The starting design is a nanobody of 125 residues, placed against 7,8-dihydroneopterin aldolase from Acidihalobacter.

Target: MDTVFIRGLRVETRIGVYSWERRIRQILRVDVELASDNARAATSEDIADTVNYAEVADRLHALGVAQDWTLVESYAERAAATILDEFDTPWVRIAVTKEVRLPQRTEVGVVIERGRHPGASA

Starting nanobody: QVQLQESGGGLVQPGGSLRLSCAASGFTDNNYIAGWFRQAPGKEREFVAASDMEEEYINYADSVKGRFTISTDNAKNTVYLQMNSLNSGDTAVYYCAATQFLYWDLTTEEAYDYWGQGTQVTVSS

Structure prediction before any mutation:
Amino acid sequence: MDTVFIRGLRVETRIGVYSWERRIRQILRVDVELASDNARAATSEDIADTVNYAEVADRLHALGVAQDWTLVESYAERAAATILDEFDTPWVRIAVTKEVRLPQRTEVGVVIERGRHPGASA
Amino acid sequence: QVQLQESGGGLVQPGGSLRLSCAASGFTDNNYIAGWFRQAPGKEREFVAASDMEEEYINYADSVKGRFTISTDNAKNTVYLQMNSLNSGDTAVYYCAATQFLYWDLTTEEAYDYWGQGTQVTVSS
């Protein structure tokens, strides 16, 4: 099964274990892959047969501002659950990265996968 | 438009003290980080100190710990740097910086979106 992706989605949120961190906004980079039947969408040329990545992006943005977050893991779990529940897909992979402005570009974050992976044996 | 203006620099003898001020305008609230950086001739700009405007986060470079104190006045949107026990290694242009977003490493200049023009501090006998 093919995938579609969103890379480099900027999600504004308030996140951290310390209360002062949650007073100041942060930007998370969110990368999403999700299972999609790209062959069907290519044949029909019908937008209903493809994933609406603009709606996925909007939903992930809304999730970021809906509450204060303590852990990046919690946001990632809620994002994966939201995509599986609302966007007719059997599988999602999400990476959530805290922005780092360093010359050496050290990145920290989490990657999770939920649902049935496209390459799993049938 | 956010603008930052430093003041309080000057010439001082070794062992002396100076207080720098950074007046901020254009912020809509006090939910930002303010910091001080400095640049000596021929050197890269380096981190000195940073604080949120409630002083719940405060950090200093190792080279200034115990001699410099960062503080804030939210009513005036002003950040101060009290510099005591100054030595020749403290001679530099001091820059005020600010950001409305929290980044992983607040000791790097890339974490800050707004910068003042700088104020000269010269320590000489």

Numbering runs sequentially along each chain, not by an antibody scheme. All structures and binding changes described here come from computation, and none has been measured at the bench.

The nanobody sits on two patches. CDR2 meets a helical stretch of the target, with binder Glu56 and Tyr57 against target Trp20, and binder Asp52 and Glu56 forming salt bridges to target Arg23. CDR1 rests Ile33 on target Ile24. In CDR3, Phe101 lies across target Glu12, Arg25 and Ile27, while Leu102 touches target Trp20, Glu21, Ile24 and Gln26 and pairs its backbone with that of Arg25. Further along, CDR3 reaches the second patch, around the target loop carrying Arg101 and Leu102.

## Round 1: Y57P

With Y57P, predicted binding moves downward. Binder Tyr57 lies against target Trp20, whereas proline keeps no steady contact. Binder Asp52 and Ile58 move onto Trp20, but binder Glu56 loses both that ring and its salt bridge to target Arg23. Proline removes an aromatic face and constrains the backbone, and either could unsettle CDR2. The start remains the running best.

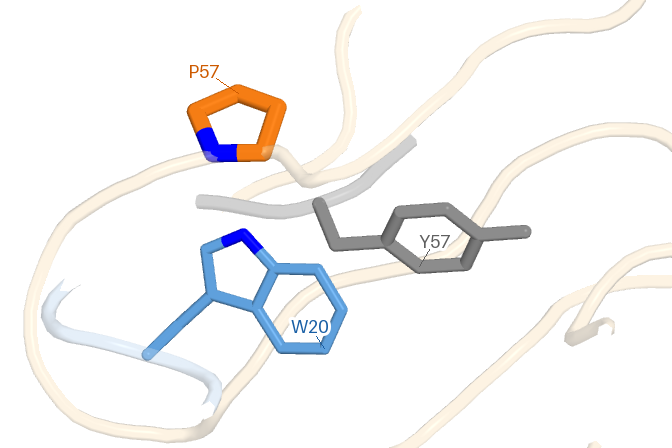
Y57P beside target Trp20, with the old side chain in gray, the new one in orange and the target in blue. In every panel, a dashed line is a polar contact in that particular model; a bond that most other predictions lack is treated as absent in the text.

## Round 2: Y57L

As a result of Y57L, predicted affinity decreases, and the variant cannot be placed on the target with confidence. Leucine is hydrophobic and lacks proline's backbone constraint, yet it too fails to stand in for tyrosine. I infer that target Trp20 favors a broad, flat ring here. Tyr57 stays.

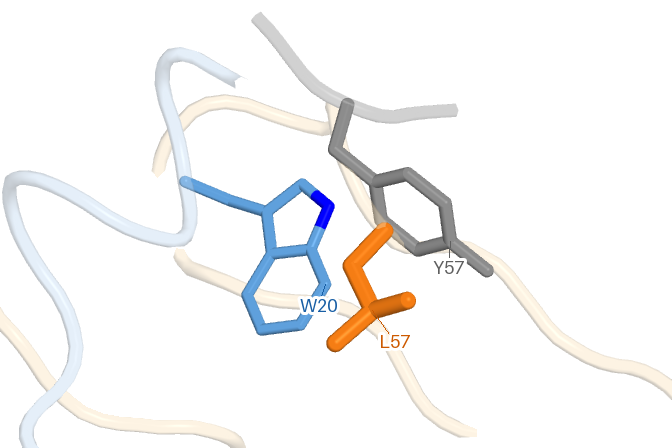
Y57L beside target Trp20.

## Round 3: D113N

The binder bearing D113N is predicted to perform like the running best. Asp113, at the far end of CDR3, forms a salt bridge with target Arg101, and the neutral asparagine holds no lasting contact. That bridge apparently contributes little, as is common for charge pairs exposed to water. The change is not kept.

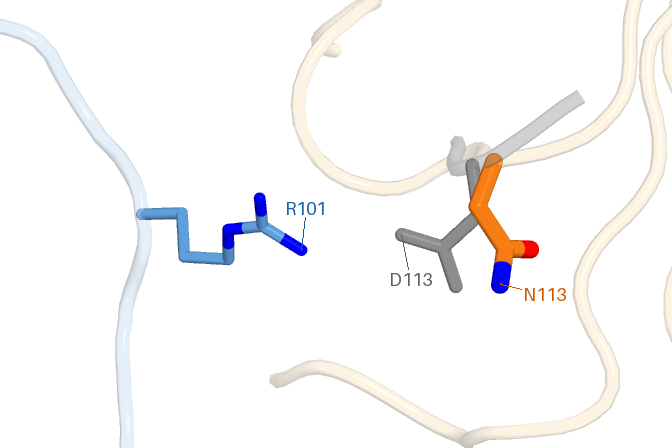
D113N beside target Arg101.

## Round 4: Q100E+F101W+Y103D

Between the running best and Q100E+F101W+Y103D, the better predicted binder is the variant. Binder Gln100 only grazes target Ile24 and Arg25, but glutamate forms a salt bridge with Arg25. Binder Trp101 keeps the phenylalanine's contacts and extends to target Gln26. Binder Asp103 replaces the tyrosine's hydrogen bond and packing on target Arg101 with a salt bridge.

Elsewhere, binder Ile33 reaches target Trp20, Glu56 hydrogen-bonds to target Ser19, and the Ala111 backbone bonds to target Arg101. Added acids and a larger ring make sense on this arginine-rich surface, though the credit cannot be divided. All three changes are carried forward.

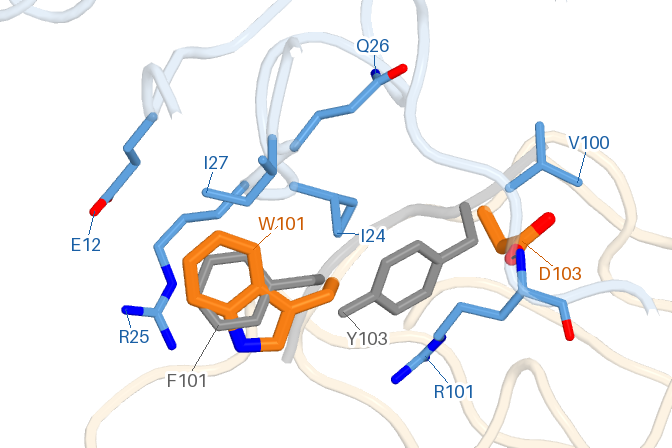
F101W and Y103D with target Glu12, Ile24 to Ile27, Val100 and Arg101.

## Round 5: W101K

For W101K, the predicted direction of binding is down. Binder Trp101 spans target Glu12, Arg25, Gln26 and Ile27, while lysine merely brushes Ile24 and Arg25. Binder Asp103, Glu110 and Ala111 also lose their bonds to target Arg101. The ring probably steadies CDR3 as a whole, which a flexible, positive side chain near an arginine would do poorly. Trp101 is retained.

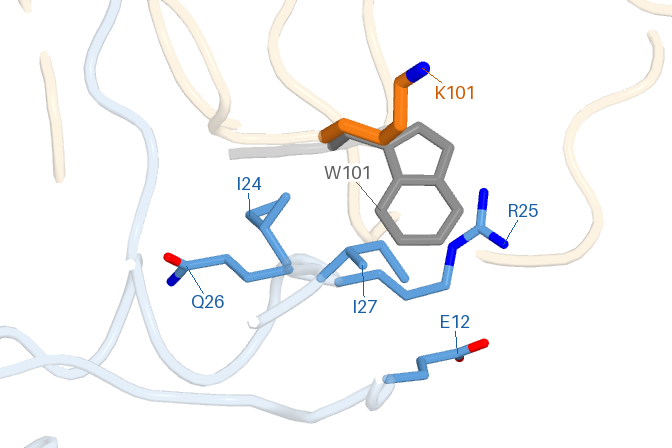
W101K with target Glu12 and Ile24 to Ile27.

## Round 6: T99N+D103E+D113I

After T99N+D103E+D113I, predicted affinity holds. Binder Thr99 has little contact to lose, and asparagine makes none that persists. The longer Glu103 only skims target Glu99, Val100 and Arg101, giving up the aspartate's salt bridge. Binder Ile113 and Ala111 also let go of target Arg101. As in round 3, charge pairing with this arginine looks dispensable. The running best is unchanged.

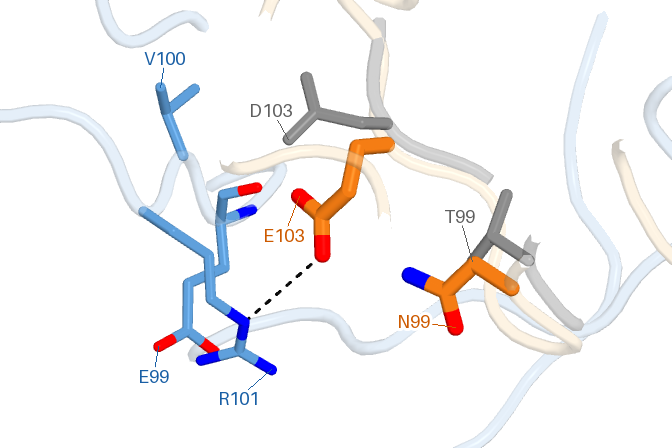
D103E and T99N near target Glu99, Val100 and Arg101.

## Round 7: N31L+L102M

The binder carrying N31L+L102M falls far short of the running best in predicted binding. Binder Asn31 normally rests on target Arg23, and binder Leu102 sits among target Trp20, Glu21 and Ile24. The variant has no reliable placement, so I cannot say whether the greasier residue beside Arg23 or the more flexible one at 102 is responsible. Neither is kept.

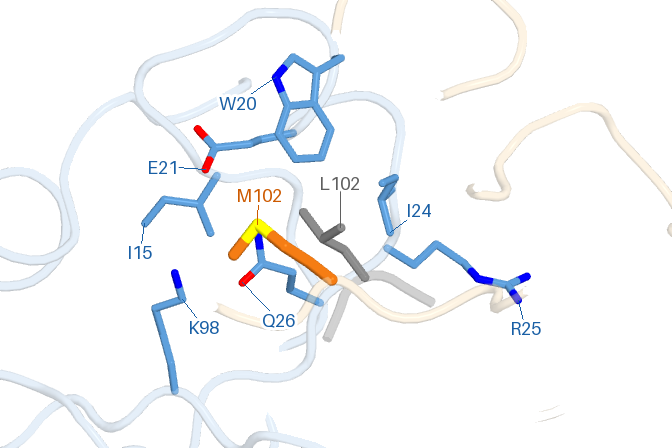
L102M among target Ile15, Trp20, Glu21, Ile24 to Gln26 and Lys98.

## Round 8: E56P+L102V

Comparing E56P+L102V with the running best, the prediction favors the running best by a wide margin. No convincing complex emerges. Proline removes the carboxylate with which binder Glu56 pairs with target Arg23, at a position that also engages Ser19 and Trp20. Valine shortens the side chain that binder residue 102 offers to target Trp20, Glu21 and Ile24. Either could be costly, and both are dropped.

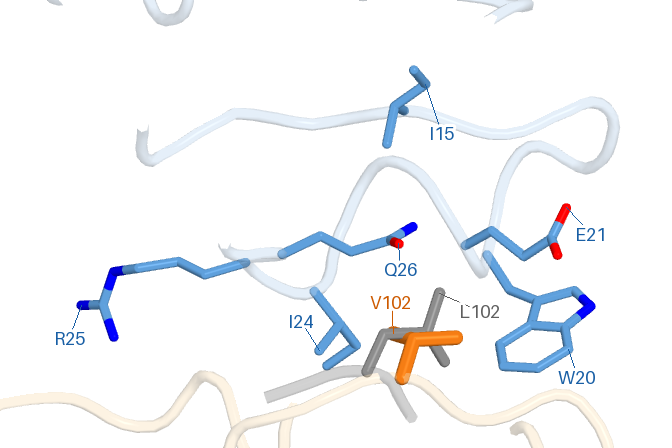
L102V among target Ile15, Trp20, Glu21 and Ile24 to Gln26.

## Round 9: L102H+W104Y+L106I

With L102H+W104Y+L106I, predicted binding declines. Binder His102 keeps the leucine's contacts and adds hydrogen bonds to target Gln26 and the Glu21 backbone. But binder Tyr104 loses the tryptophan's contact with target Val100, and Ile106 loses the leucine's contact with target Trp20. Binder Ile33 also leaves Trp20. The lost packing may outweigh the new hydrogen bonds, which have to compete with water. The set is discarded.

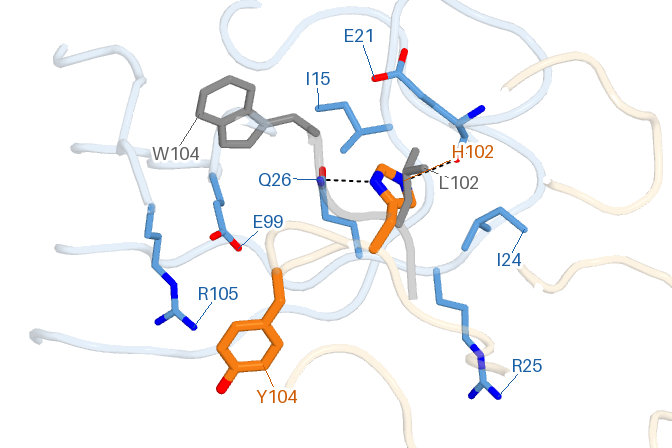
L102H and W104Y with target Ile15, Glu21, Ile24 to Gln26, Glu99 and Arg105.

## Round 10: W104E+L106Y

As a result of W104E+L106Y, predicted affinity increases. Where binder Trp104 leaned on target Val100, glutamate lies along target Arg105 and hydrogen-bonds to the Thr106 backbone. Binder Tyr106 keeps the leucine's contact with target Trp20, now with an aromatic ring.

CDR3 resettles around them. Binder Glu100 gains a backbone bond to target Arg25, Trp101 trades target Glu12 for Arg101, and Asp103 shifts from target Arg101 to Arg105. The acid plausibly suits this basic loop, although the two changes are not separated here. Both enter the running best.

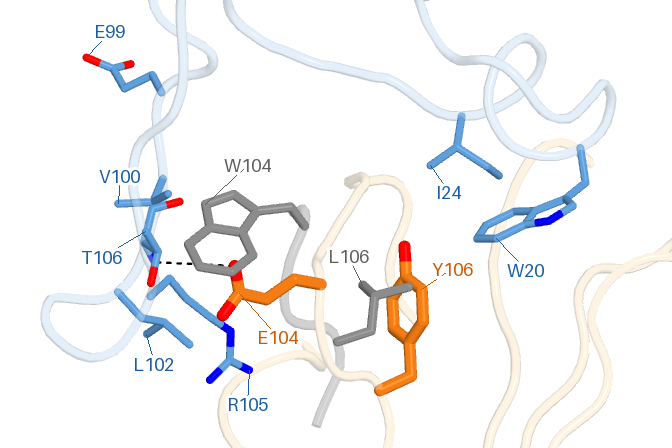
W104E and L106Y with target Trp20, Ile24, Glu99, Val100, Leu102, Arg105 and Thr106.

## Round 11: L102Y

The binder bearing L102Y is predicted to outperform the running best. Like leucine, binder Tyr102 contacts target Trp20, Glu21 and Gln26 and pairs its backbone with Arg25, but it no longer touches Ile24. The contacts alone do not explain the gain. Perhaps the larger ring fits this surface more closely. Tyr102 is carried forward.

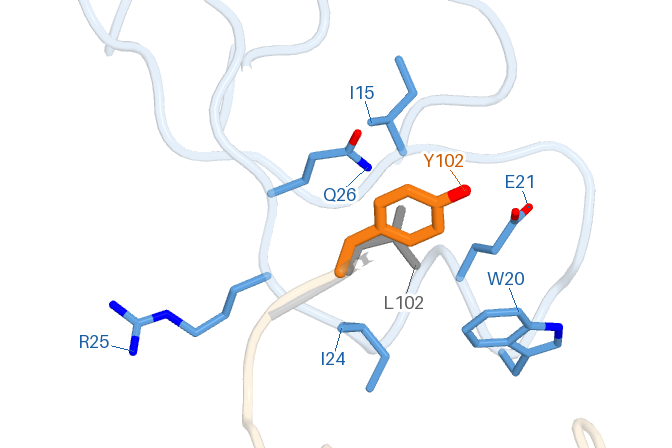
L102Y among target Ile15, Trp20, Glu21 and Ile24 to Gln26.

## Round 12: E104N

Of the running best and the E104N variant, the running best is the stronger predicted binder. Binder Asn104 still bonds to the target Thr106 backbone but no longer lies along Arg105. Binder Tyr102 drifts from target Trp20 and Glu21 toward Lys98 and Val100, and Trp101 loses target Gln26. The backbone bond seems insufficient without glutamate's length or charge, so Glu104 stays.

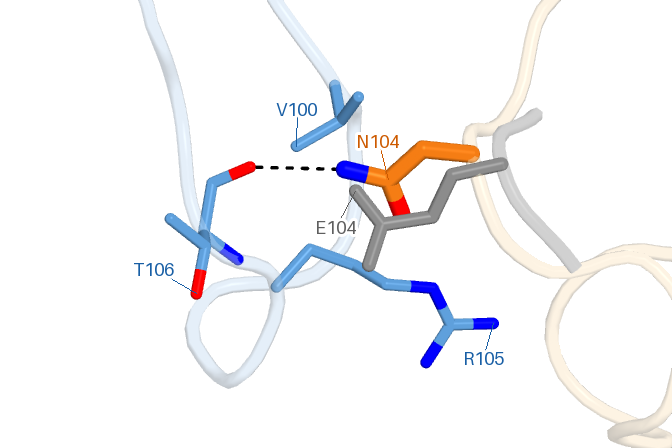
E104N with target Val100, Arg105 and Thr106.

## Round 13: Y57N+E104N

For Y57N+E104N, predicted binding drops steeply, and the nanobody finds no dependable position. The variant removes the binder's Tyr57 ring from target Trp20 as well as its glutamate from beside target Arg105. Since E104N alone costs less, the further loss points again to Tyr57. Neither change is kept.

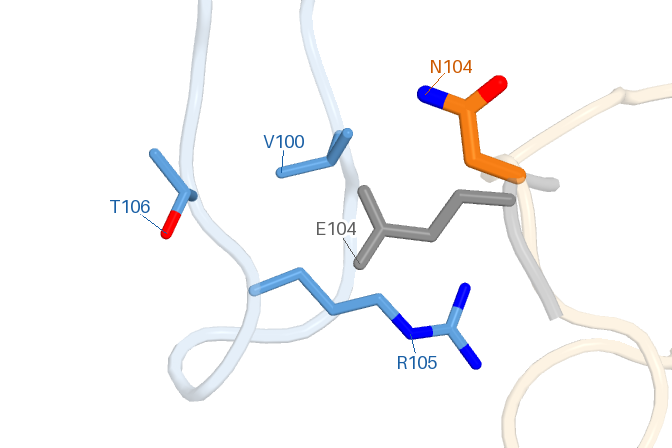
E104N, one of this round's two changes, with target Val100, Arg105 and Thr106.

## Round 14: Y57V+Y102D+Y106L

Following Y57V+Y102D+Y106L, predicted affinity falls sharply, again without a trustworthy complex. All three binder tyrosines contact target Trp20, so this strips much of its cover at once. Aspartate at 102 would also bring a negative charge close to target Glu21. The individual costs are unknown, and the tyrosines remain.

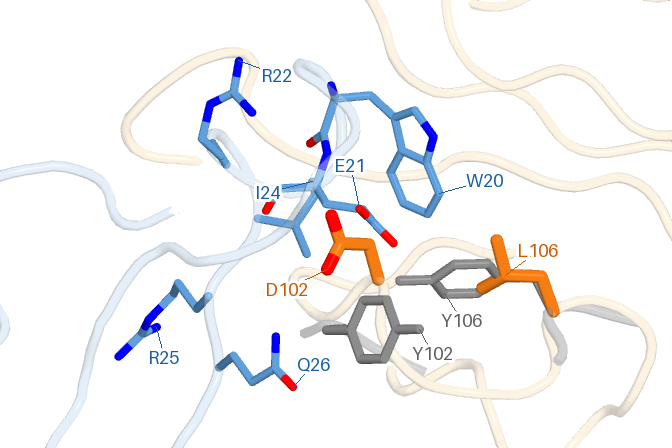
Y102D and Y106L, laid onto the earlier design's pose, with target Trp20, Glu21, Arg22 and Ile24 to Gln26.

## Round 15: D103Y+T108Y+E110F

The binder with D103Y+T108Y+E110F is predicted to do far worse than the running best. Binder Asp103 has a salt bridge to target Arg105 by this stage, whereas tyrosine only grazes Arg101. Binder Tyr108 exchanges the threonine's hydrogen bond to Arg105 for contact with target Leu102. Binder Phe110 stays on that leucine and adds target Arg101.

Binder Glu104 also loses target Arg105 and Thr106. The new rings find places to rest, but apparently at the expense of the polar network around Arg105. None is carried forward.

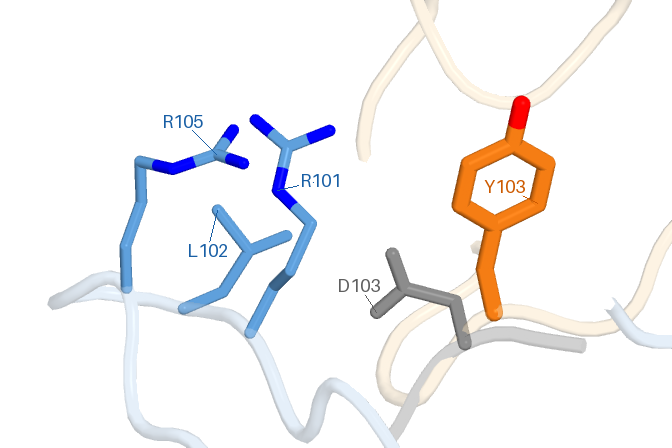
D103Y with target Arg101, Leu102 and Arg105.

## Round 16: I33V+D52E

Between I33V+D52E and the running best, the prediction favors neither. Binder Ile33 contacts target Trp20 and Ile24, while the shorter valine hardly reaches Ile24. Binder Glu52 preserves the aspartate's contact with Trp20 and its salt bridge to Arg23. Binder Glu56 and Glu104 lose their hydrogen bonds to the target backbone without evident penalty. This side seems to tolerate conservative swaps, but the running best stands.

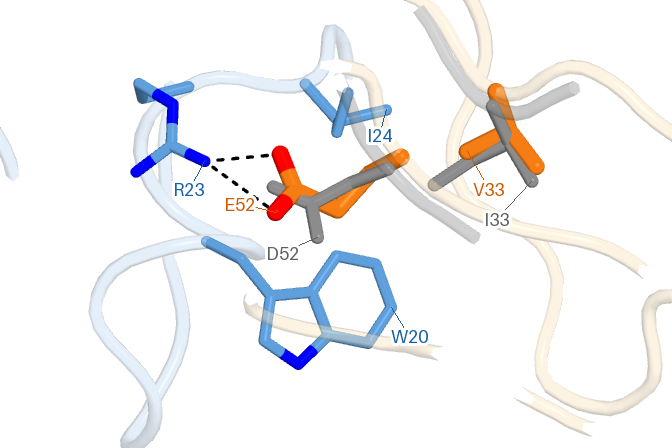
D52E and I33V with target Trp20, Arg23 and Ile24.

## Round 17: N31H+Y32F+E54Q

With N31H+Y32F+E54Q, predicted binding stays about level. Binder His31 rests on target Arg23 as asparagine does, and Phe32 is as marginal to target Ile24 as tyrosine is. Binder Gln54 keeps its contact with Arg23 and adds a hydrogen bond. The charge at 54 may be unnecessary because binder Asp52 and Glu56 already pair with that arginine. These changes are not kept.

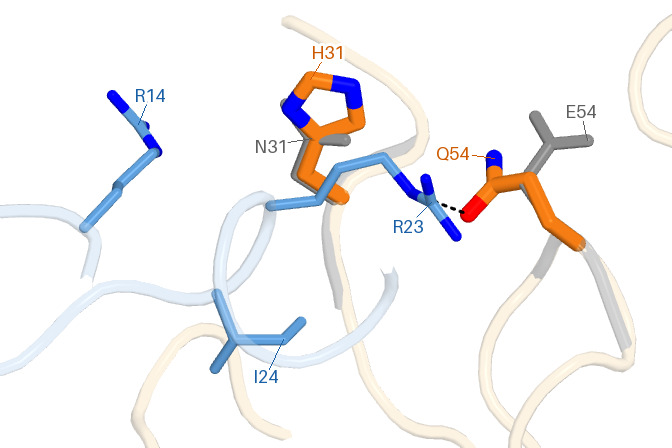
N31H and E54Q with target Arg14, Arg23 and Ile24.

## Round 18: E104H

As a result of E104H, predicted affinity decreases. Binder His104 loses both the contact with target Arg105 and the bond to the Thr106 backbone, which it now scarcely approaches. Together with the asparagine result, this suggests that polarity alone is not enough and that the site favors a long acidic side chain. Glu104 is retained.

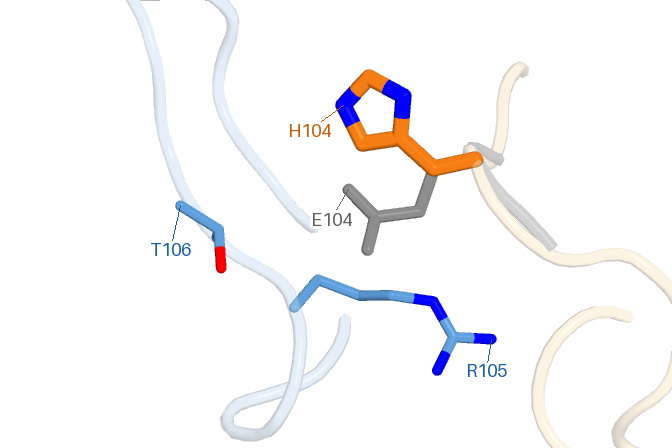
E104H with target Arg105 and Thr106.

## The resulting design and what the target favors

The overall best is the round 11 design, Q100E+F101W+L102Y+Y103D+W104E+L106Y, with every change in CDR3. Its predicted binding is far better than the start's, though the modelled interface is only moderately confident.

Final nanobody: QVQLQESGGGLVQPGGSLRLSCAASGFTDNNYIAGWFRQAPGKEREFVAASDMEEEYINYADSVKGRFTISTDNAKNTVYLQMNSLNSGDTAVYYCAATEWYDEDYTTEEAYDYWGQGTQVTVSS

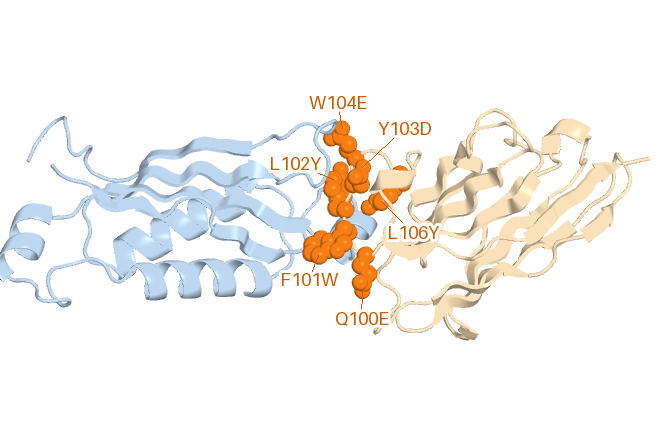
The whole final complex, with the target in pale blue, the binder in pale orange and the side chains that differ from the start as orange spheres.

The predictions favor aromatic cover for target Trp20, supplied by binder Tyr57, Tyr102 and Tyr106. Single changes support the first two, while Tyr106 is supported only in combination. They also favor a large ring at binder position 101, lying over target Arg25 to Ile27, with the backbones of binder residues 100 and 102 bonded to that of Arg25.

Around this core, the favored design meets arginines with acids: binder Asp52 and Glu56 at target Arg23, Glu100 at Arg25, and Asp103 and Glu104 at Arg105, helped by a hydrogen bond from Thr108. Glu104 has the most direct evidence. Salt bridges to target Arg101 appear to matter little, and modest swaps at binder positions 31 to 33, 52 and 54 are tolerated in the combinations tried.

The predictions argue against replacing the ring at 57 with a non-aromatic residue, putting lysine at 101, exchanging Glu104 for asparagine or histidine, or crowding the polar contacts around target Arg105 with bulky rings.